# Fitting a nanobody to an actinomycete transcriptional regulator

The site on this transcriptional regulator from Actinomycetes posed a problem of mixed chemistry. Its mostly helical surface combined aliphatic side chains with threonines, glutamates and a lysine, so a binder had to cover nonpolar groups without stranding polar ones away from water.

Target sequence: MRRLGELEAEIMDCLWKWGRPATVREVVDDINAHRPAAYTTVMTVATILYNKGWLTREKQGQAWLYTPVRSREAYSAALMEDALAASEDRSAALVHFVEGMTDDEVSALREALRSTGRGL

Starting nanobody: DVQLVESGGGLVNPGGSLRLSCAASGRISDDDIIGWFRQAPGKEREFVVAILGDLALQDAVSLEGRFTISRDNAKNTVYLQINSLRPEDTAVYYCASARYDGDGGFPYPEKYDYWGQGTLVTVSS

Computed backbone of the complex, before any changes:
Amino acid sequence: MRRLGELEAEIMDCLWKWGRPATVREVVDDINAHRPAAYTTVMTVATILYNKGWLTREKQGQAWLYTPVRSREAYSAALMEDALAASEDRSAALVHFVEGMTDDEVSALREALRSTGRGL
Amino acid sequence: DVQLVESGGGLVNPGGSLRLSCAASGRISDDDIIGWFRQAPGKEREFVVAILGDLALQDAVSLEGRFTISRDNAKNTVYLQINSLRPEDTAVYYCASARYDGDGGFPYPEKYDYWGQGTLVTVSS
């Protein structure tokens, strides 16, 4: 899976934090609160994200409403899978990953394994 | 490395049309941006339009629909169709390529890694 570029990440961050469909105008206004971003540039990159399957869209009046295809957590999980797949020894990579975890993270991992039925 | 060669420039009358070609020596993938820039005498390079896959990438500046970009994968070539030519369109036109990186930088010349040598378009006054 390809990592998001800077503007792509900003667009996705807006949509993920709102948790609802949104227009390019709403995204542009949010980004411009922190740095200048041209409407046409943001619209173009949102269209690219749509064409590449990152967003769905639905017409409402004269504007498109965009929605992420994946949650932020599903995207993060896909990145983690790619990183693991790049390892020559996946079991060793997992051991190192777990050894670096905080106690809170280990507890979360145990709960995830139990709740998904993948615990051993 | 990709080599880009522009062609199709020349002298045209106002109101005329011209099609520029950008032939690439290497394969252009769907993740490569091919952009057209122009440079009039004494001015900075100006973004015209770019293409990523089948999607035209435009900036805010009005071109009034006079510029159309297209791609022929079989010929590994990108085209710029220029209609209703005006004297202010007189410039050297360059094509350029870059890998799409998702940062929104496609209108800026410094984001492009490979450049053609340019083709001169002259619109008679």
């Amino acid at each position: 899976m390809r990592r998001l570029g800077e503007l792509e990440a900003e667009i996705m961050d807006c949509l993920w934090k709102w948790g609802r469909p949104a227009t390019v105008r709403e995204v542009v206004d949010d980004i411009n609160a922190h740095r200048p971003a041209a409407y046409t540039t943001v619209m173009t990159v949102a269209t690219i994200l749509y064409n590449k399957g990152w967003l769905t869209r639905e017409k409402q009046g004269q504007a498109w409403l965009y929605t992420p295809v994946r949650s932020r957590e599903a995207y993060s999980a896909a990145l983690m899978e790619d990183a693991l797949a790049a390892s020559e020894d996946r079991s060793a990579a997992l051991v190192h990953f777990v050894e670096g975890m905080t106690d809170d993270e280990v507890s979360a991992l145990r709960e995830a394994l139990r709740s998904t039925g993948r615990g051993l | 490395d990709v080599q880009l060669v522009e062609s199709g420039g020349g002298l045209v009358n106002p109101g005329g049309s011209l099609r520029l070609s950008c032939a690439a020596s290497g394969r252009i993938s769907d993740d490569d941006i091919i952009g057209w820039f122009r440079q009039a005498p004494g001015k900075e390079r100006e973004f015209v339009v770019a293409i990523l896959g089948d999607l035209a990438l435009q900036d805010a500046v009005s071109l009034e629909g006079r510029f159309t970009i297209s791609r022929d994968n079989a010929k590994n070539t990108v085209y710029l169709q220029i209609n209703s030519l005006r004297p202010e369109d007189t410039a050297v036109y360059y094509c350029a390529s870059a890998r799409y990186d998702g940062d929104g930088g496609f209108p800026y010349p410094e984001k492009y890694d490979y450049w053609g040598q340019g083709t001169l378009v002259t619109v008679s006054s």

All effects on binding described here, like the structures themselves, came from a prediction model and not from bench experiments. Each variant was built on the running best and compared with it.

## 1. Leu52 to Met

Swapping the binder's Leu52 to Met, in CDR2, came out ahead in the prediction. Both side chains lay against target Ile48, so the contacts did not explain the gain, though flexible methionine may have fitted more comfortably. Met52 was carried forward.

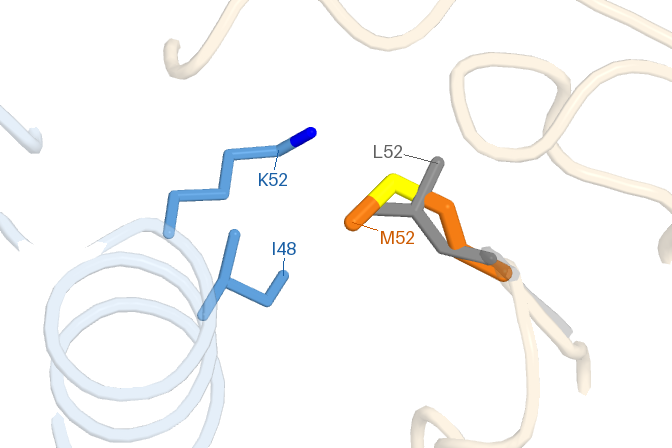
Leu52 to Met beside target Ile48 and Lys52, with the old side chain gray, the new one orange and target residues blue. Here and below, any dashes link polar atoms that lie close in one sampled model; the discussion ignores those that don't recur across predictions.

## 2. Met52 to Asp, Asp103 to Tyr

Met52 to Asp, paired with Asp103 to Tyr in CDR3, fell far behind. Met52 had rested on target Ile48 and Asp103 on target Glu6, but the variant could not be placed reliably. Putting a carboxylate against isoleucine was plausibly costly, though neither swap was tested alone.

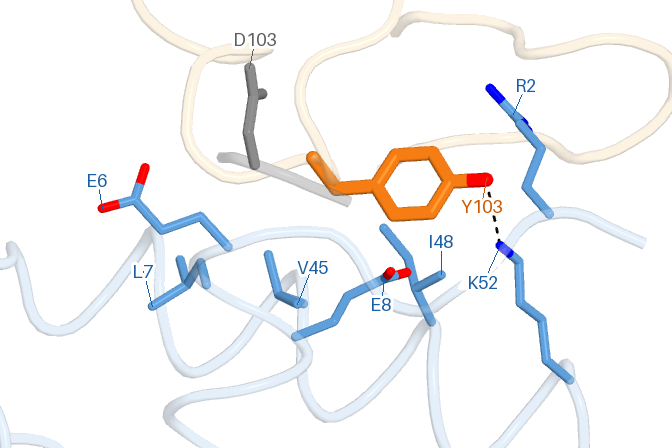
Asp103 to Tyr, with target residues including Glu6, Leu7 and Glu8.

## 3. Leu55 to Thr, Gly102 to His

The prediction put Leu55 to Thr in CDR2 with Gly102 to His in CDR3 far behind the running best. Leu55 had covered target Thr47 and Ile48, while Gly102 had hydrogen-bonded, backbone to backbone, with target Leu7 and Glu8. No dependable binding arrangement emerged. Lost nonpolar surface or crowding of that backbone pairing could have been responsible.

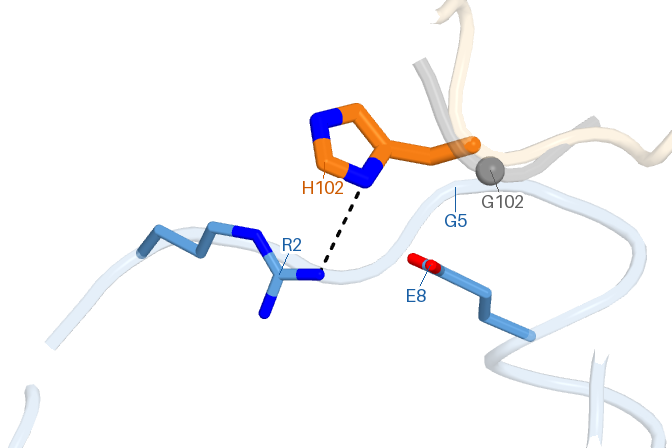
Gly102 to His, with target Arg2, Gly5 and Glu8.

## 4. Asp101 to His, Gly102 to Asn

Neighbouring CDR3 swaps, Asp101 to His and Gly102 to Asn, also finished far behind. Asp101 had only grazed target Gly5 and Glu8, and the new complex was too uncertain to read. Glycine was the likelier loss, since it permits close approaches and backbone angles that most residues resist.

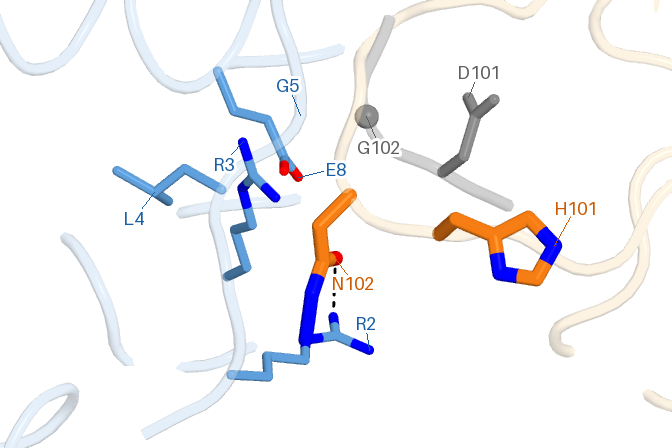
Asp101 to His and Gly102 to Asn, with target residues including Gly5 and Glu8.

## 5. Gly102 to Met, Asp103 to Tyr

With Gly102 to Met and Asp103 to Tyr, the design came out behind by a wide margin. The original pair had lain along target Glu6, Leu7 and Glu8, whereas the variant found no convincing position. The added bulk may have held the loop away from the target's backbone.

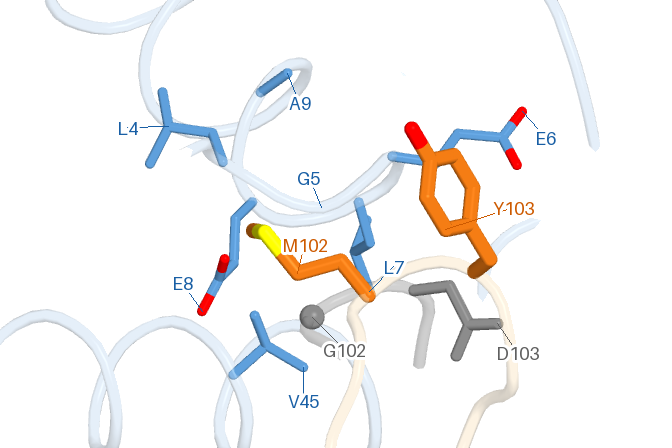
Gly102 to Met and Asp103 to Tyr, laid onto the earlier design's pose near target Glu6, Leu7 and Glu8.

## 6. Tyr100 to Lys, Phe106 to Thr

Changing Tyr100 to Lys and Phe106 to Thr, both in CDR3, left the variant far behind. Tyr100 had hydrogen-bonded to target Glu8 and leaned on both it and Ile48, and Phe106 had covered target Thr41 and Thr44. The model could not settle on a complex, perhaps because removing both rings cost too much packing surface.

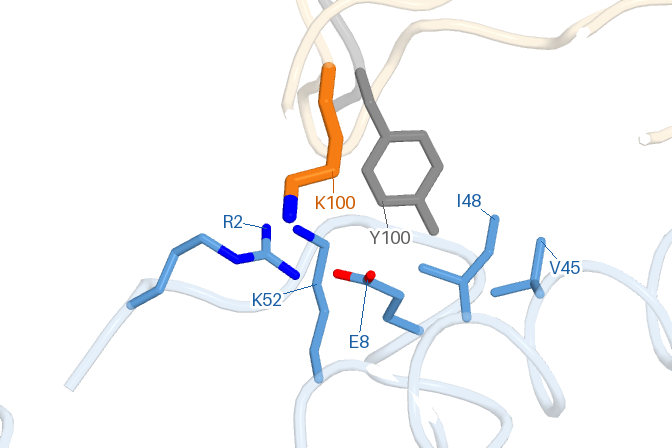
Tyr100 to Lys, overlaid on the earlier design's pose with target Glu8, Val45, Ile48 and Lys52.

## 7. Phe106 to Asn

On its own, Phe106 to Asn came out behind in the prediction. Asparagine still reached target Thr44 but not Thr41, which also lost its hydrogen bond from binder Asp59. Binder Leu55 picked up target Asn51, and binder Asp103 bonded to the backbone of target Glu6 while nearing its like charge. The threonine surface apparently preferred a broad ring to a small amide.

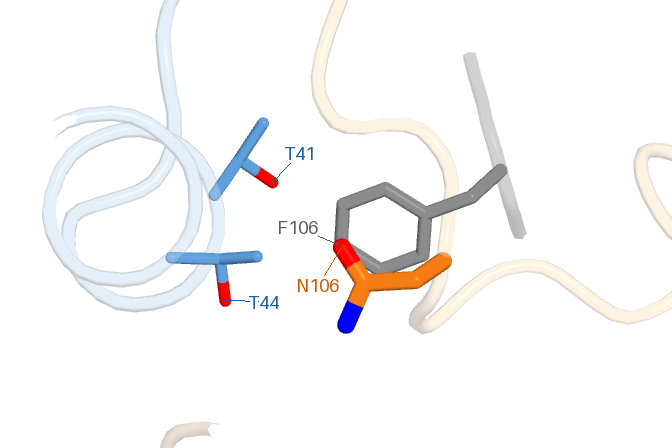
Phe106 to Asn, with target Thr41 and Thr44.

## 8. Leu57 to Ile, Asp59 to Pro

Leu57 to Ile and Asp59 to Pro, both in CDR2, moved the design ahead. Ile57 sat on target Thr44 as leucine had, while Pro59 gave up the hydrogen bond to target Thr41 and merely brushed Thr40. Binder Phe106 shifted from target Thr41 to Val45. The more constrained residues may have steadied the loop, but their contributions could not be separated. Both joined the running best.

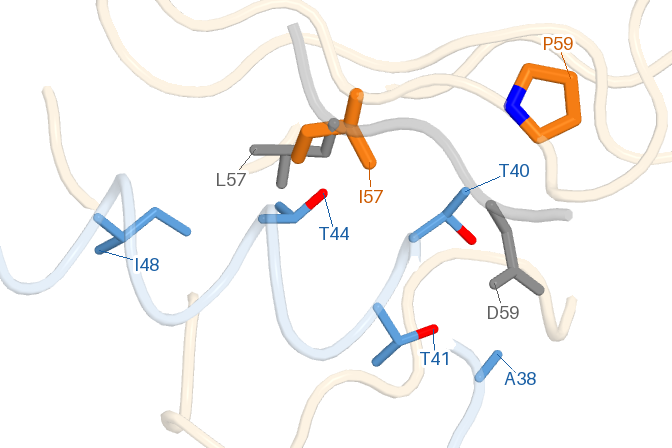
Leu57 to Ile and Asp59 to Pro, with target residues including Thr40, Thr41 and Thr44.

## 9. Tyr100 to Trp, Asp103 to Asn

The variant carrying Tyr100 to Trp and Asp103 to Asn landed behind. Trp100 kept the hydrogen bond to target Glu8 and the contact with Ile48, but traded packing against Glu8 and Lys52 for Val45. Binder Phe106 moved from Val45 back to Thr41. Asn103 removed the like-charge pairing with target Glu6 and bonded to the backbone of Glu6 and Leu7. These reasonable-looking contacts did not readily explain the setback.

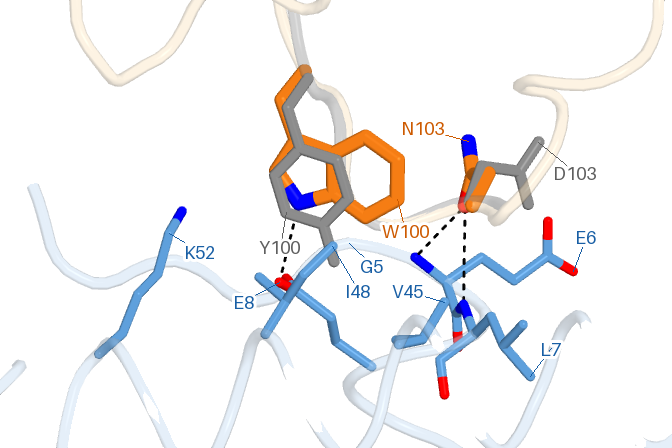
Tyr100 to Trp and Asp103 to Asn, with target residues including Glu6, Glu8, Val45 and Ile48.

## 10. Met52 to Val, Ile57 to Leu

Met52 to Val, together with the reversal of Ile57 to Leu, came out far behind. Leu57 still met target Thr44, but the shorter Val52 lost Ile48 and had no consistent partner. Binder Tyr100 also let go of target Glu8, and binder Phe106 exchanged target Val45 for Thr41. The CDR2 changes thus seemed to disturb CDR3 as well.

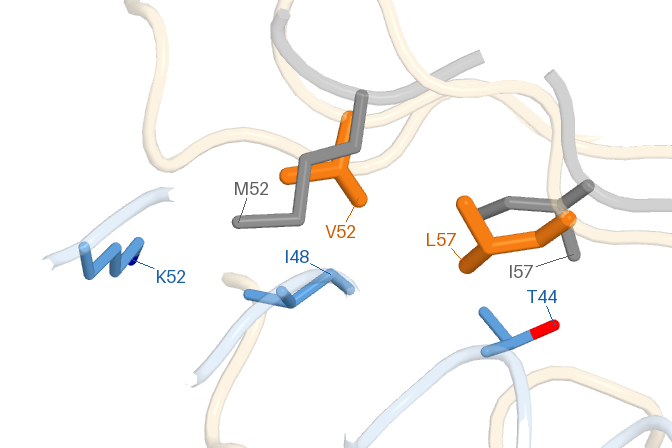
Met52 to Val and Ile57 to Leu, with target Thr44, Ile48 and Lys52.

## 11. Asp103 to Tyr, Phe106 to Leu

Combining Asp103 to Tyr with Phe106 to Leu put the design far behind. Asp103 had sat near the like charge of target Glu6, and Phe106 had spanned target Thr44, Val45 and Ile48. No trustworthy placement remained. Tyr103 had again accompanied a large drop, but always with another suspect swap.

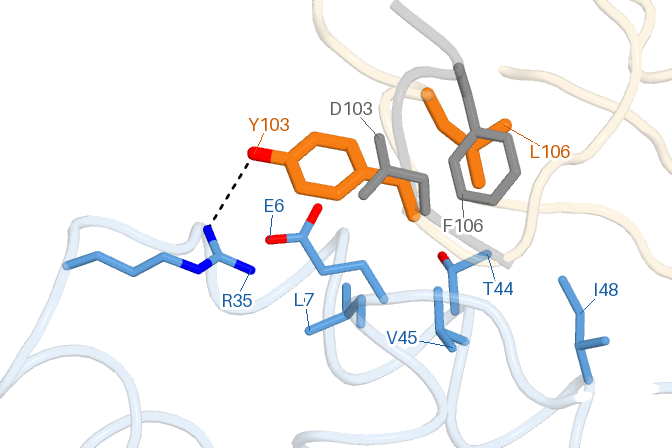
Asp103 to Tyr and Phe106 to Leu, with target residues including Glu6, Thr44, Val45 and Ile48.

## 12. Gly102 to Tyr

The single swap Gly102 to Tyr fell far behind in the prediction. Where glycine had paired with the backbone of target Leu7 and Glu8, the model now gave no credible complex. This isolated position 102 and, alongside the histidine, asparagine and methionine variants, suggested that the pairing left little room for a side chain.

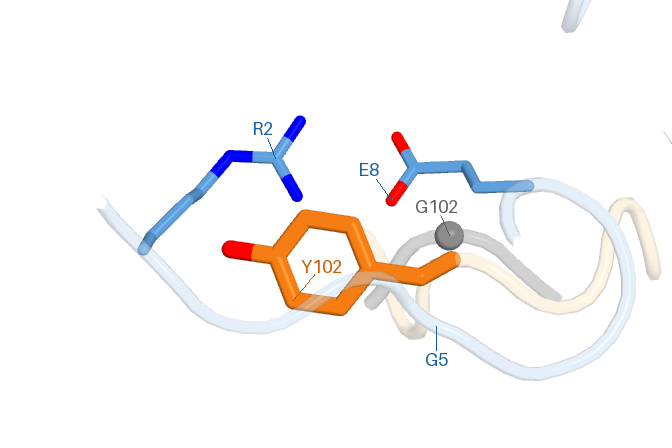
Gly102 to Tyr, with target Arg2, Gly5 and Glu8.

## 13. Met52 to Val, Pro59 to Asp

Met52 to Val with Pro59 to Asp finished behind the running best. This time valine did reach target Ile48. Asp59 only skimmed target Ala38, Thr40 and Thr41 without recovering its hydrogen bond, and binder Phe106 added Thr41. Both valine variants had lost ground, consistent with a preference for more length at 52, although neither isolated it.

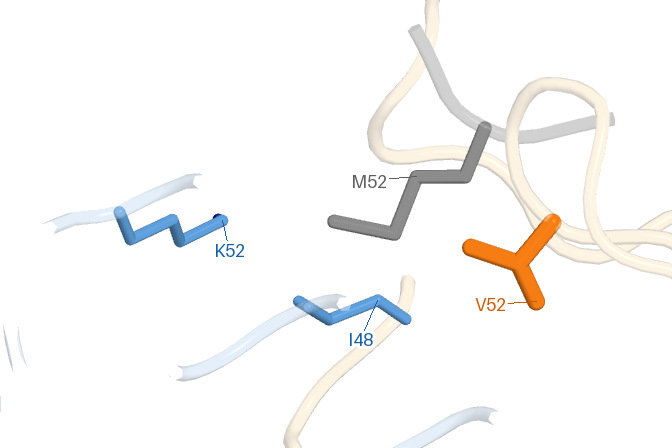
Met52 to Val, with target Ile48 and Lys52.

## 14. Asp31 to Trp, Asp101 to Asn

Asp31 to Trp in CDR1 plus Asp101 to Asn came out about level. Trp31 replaced a salt bridge to target Lys52 with packing against it, and Asn101 stayed at the fringe of target Gly5. Binder Gly102 gained a backbone hydrogen bond with target Glu6. The salt bridge appeared replaceable, but neither swap was kept.

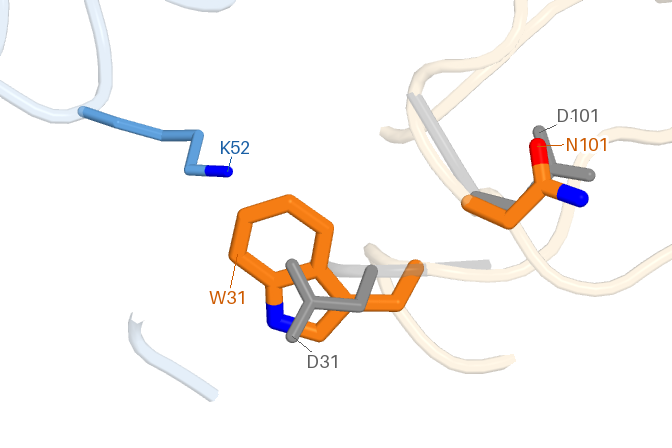
Asp31 to Trp and Asp101 to Asn, with target Lys52.

## 15. Gly53 to Trp, Phe106 to Tyr

The prediction placed Gly53 to Trp in CDR2 with Phe106 to Tyr ahead. Gly53 had made no lasting contact, whereas Trp53 spread over target Ile48, Asn51 and Lys52. Tyr106 left target Val45 and Ile48, lying on Thr41 and Thr44 and hydrogen-bonding to the latter.

Binder Asp31 lost its salt bridge to target Lys52, and binder Tyr100 lost its hold on target Glu8. The new indole surface and a hydroxyl-bearing ring suited to threonines presumably outweighed those losses, though the credit could not be divided. Both swaps were kept.

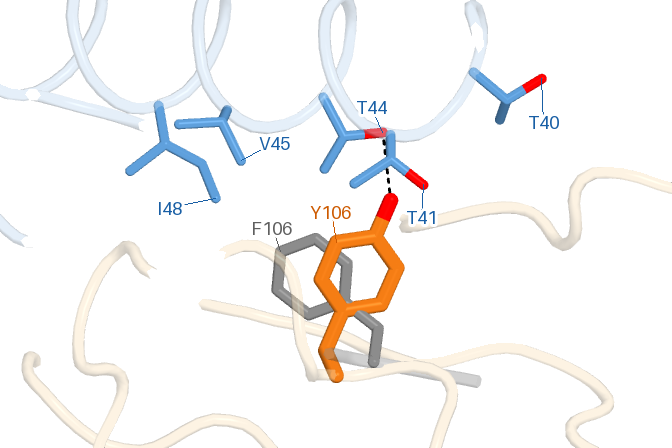
Phe106 to Tyr, with target residues including Thr41, Thr44, Val45 and Ile48.

## 16. Tyr100 to Thr, Asp103 to Glu

Tyr100 to Thr and Asp103 to Glu came out far behind. Tyr100 had pressed against target Ile48, while Asp103 had scarcely reached target Glu6 and Leu7. The variant's position was unresolved. Threonine may have been too short, or glutamate may have carried its charge closer to the target's acids.

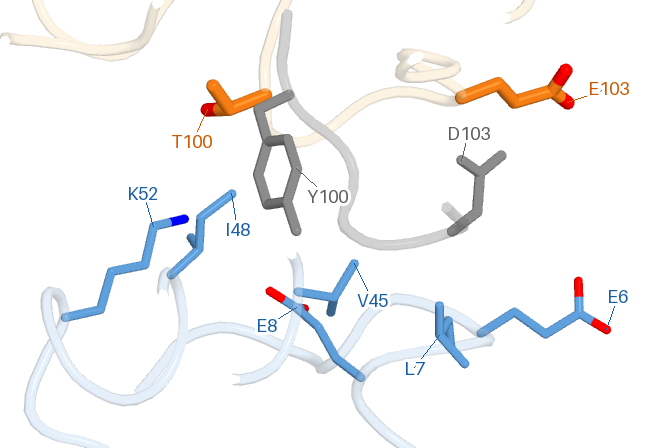
Tyr100 to Thr and Asp103 to Glu, laid onto the earlier design's pose near target Glu6, Glu8 and Ile48.

## What this target wanted from a binder

Variant 15 was the best overall, carrying Met52, Trp53, Ile57, Pro59 and Tyr106. It came out far ahead of the start in the prediction, with moderate confidence in its interface.

Final design: DVQLVESGGGLVNPGGSLRLSCAASGRISDDDIIGWFRQAPGKEREFVVAIMWDLAIQPAVSLEGRFTISRDNAKNTVYLQINSLRPEDTAVYYCASARYDGDGGYPYPEKYDYWGQGTLVTVSS

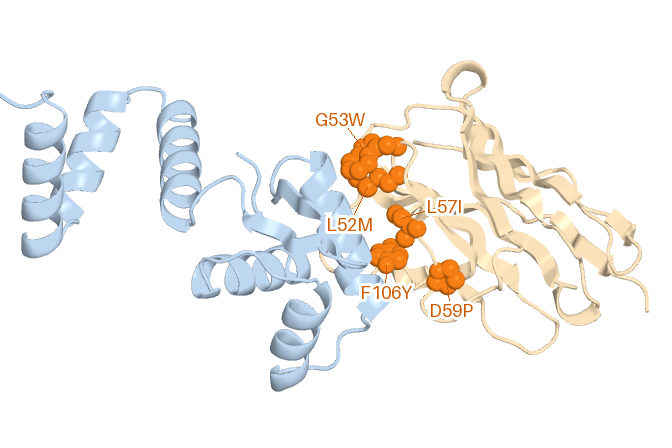
The final complex, with the target pale blue, the binder pale orange and side chains that differ from the start as orange spheres.

The predictions favored surrounding target Ile48 with large nonpolar or aromatic side chains, here the binder's Met52, Trp53 and Tyr100. Aliphatic Leu55 and Ile57 covered target Thr47 and Thr44, respectively, and an aromatic ring at binder position 106 suited target Thr41 and Thr44. Glycine at binder position 102 supplied the backbone pairing with target Leu7 and Glu8.

The clearest things to avoid were a side chain at 102 and a small polar residue at 106. Paired swaps also argued, less directly, against short or charged residues at 52 and against replacing Tyr100. Overall, predicted binding appeared to depend more on close packing and that backbone pairing than on keeping the salt bridge or every side-chain hydrogen bond.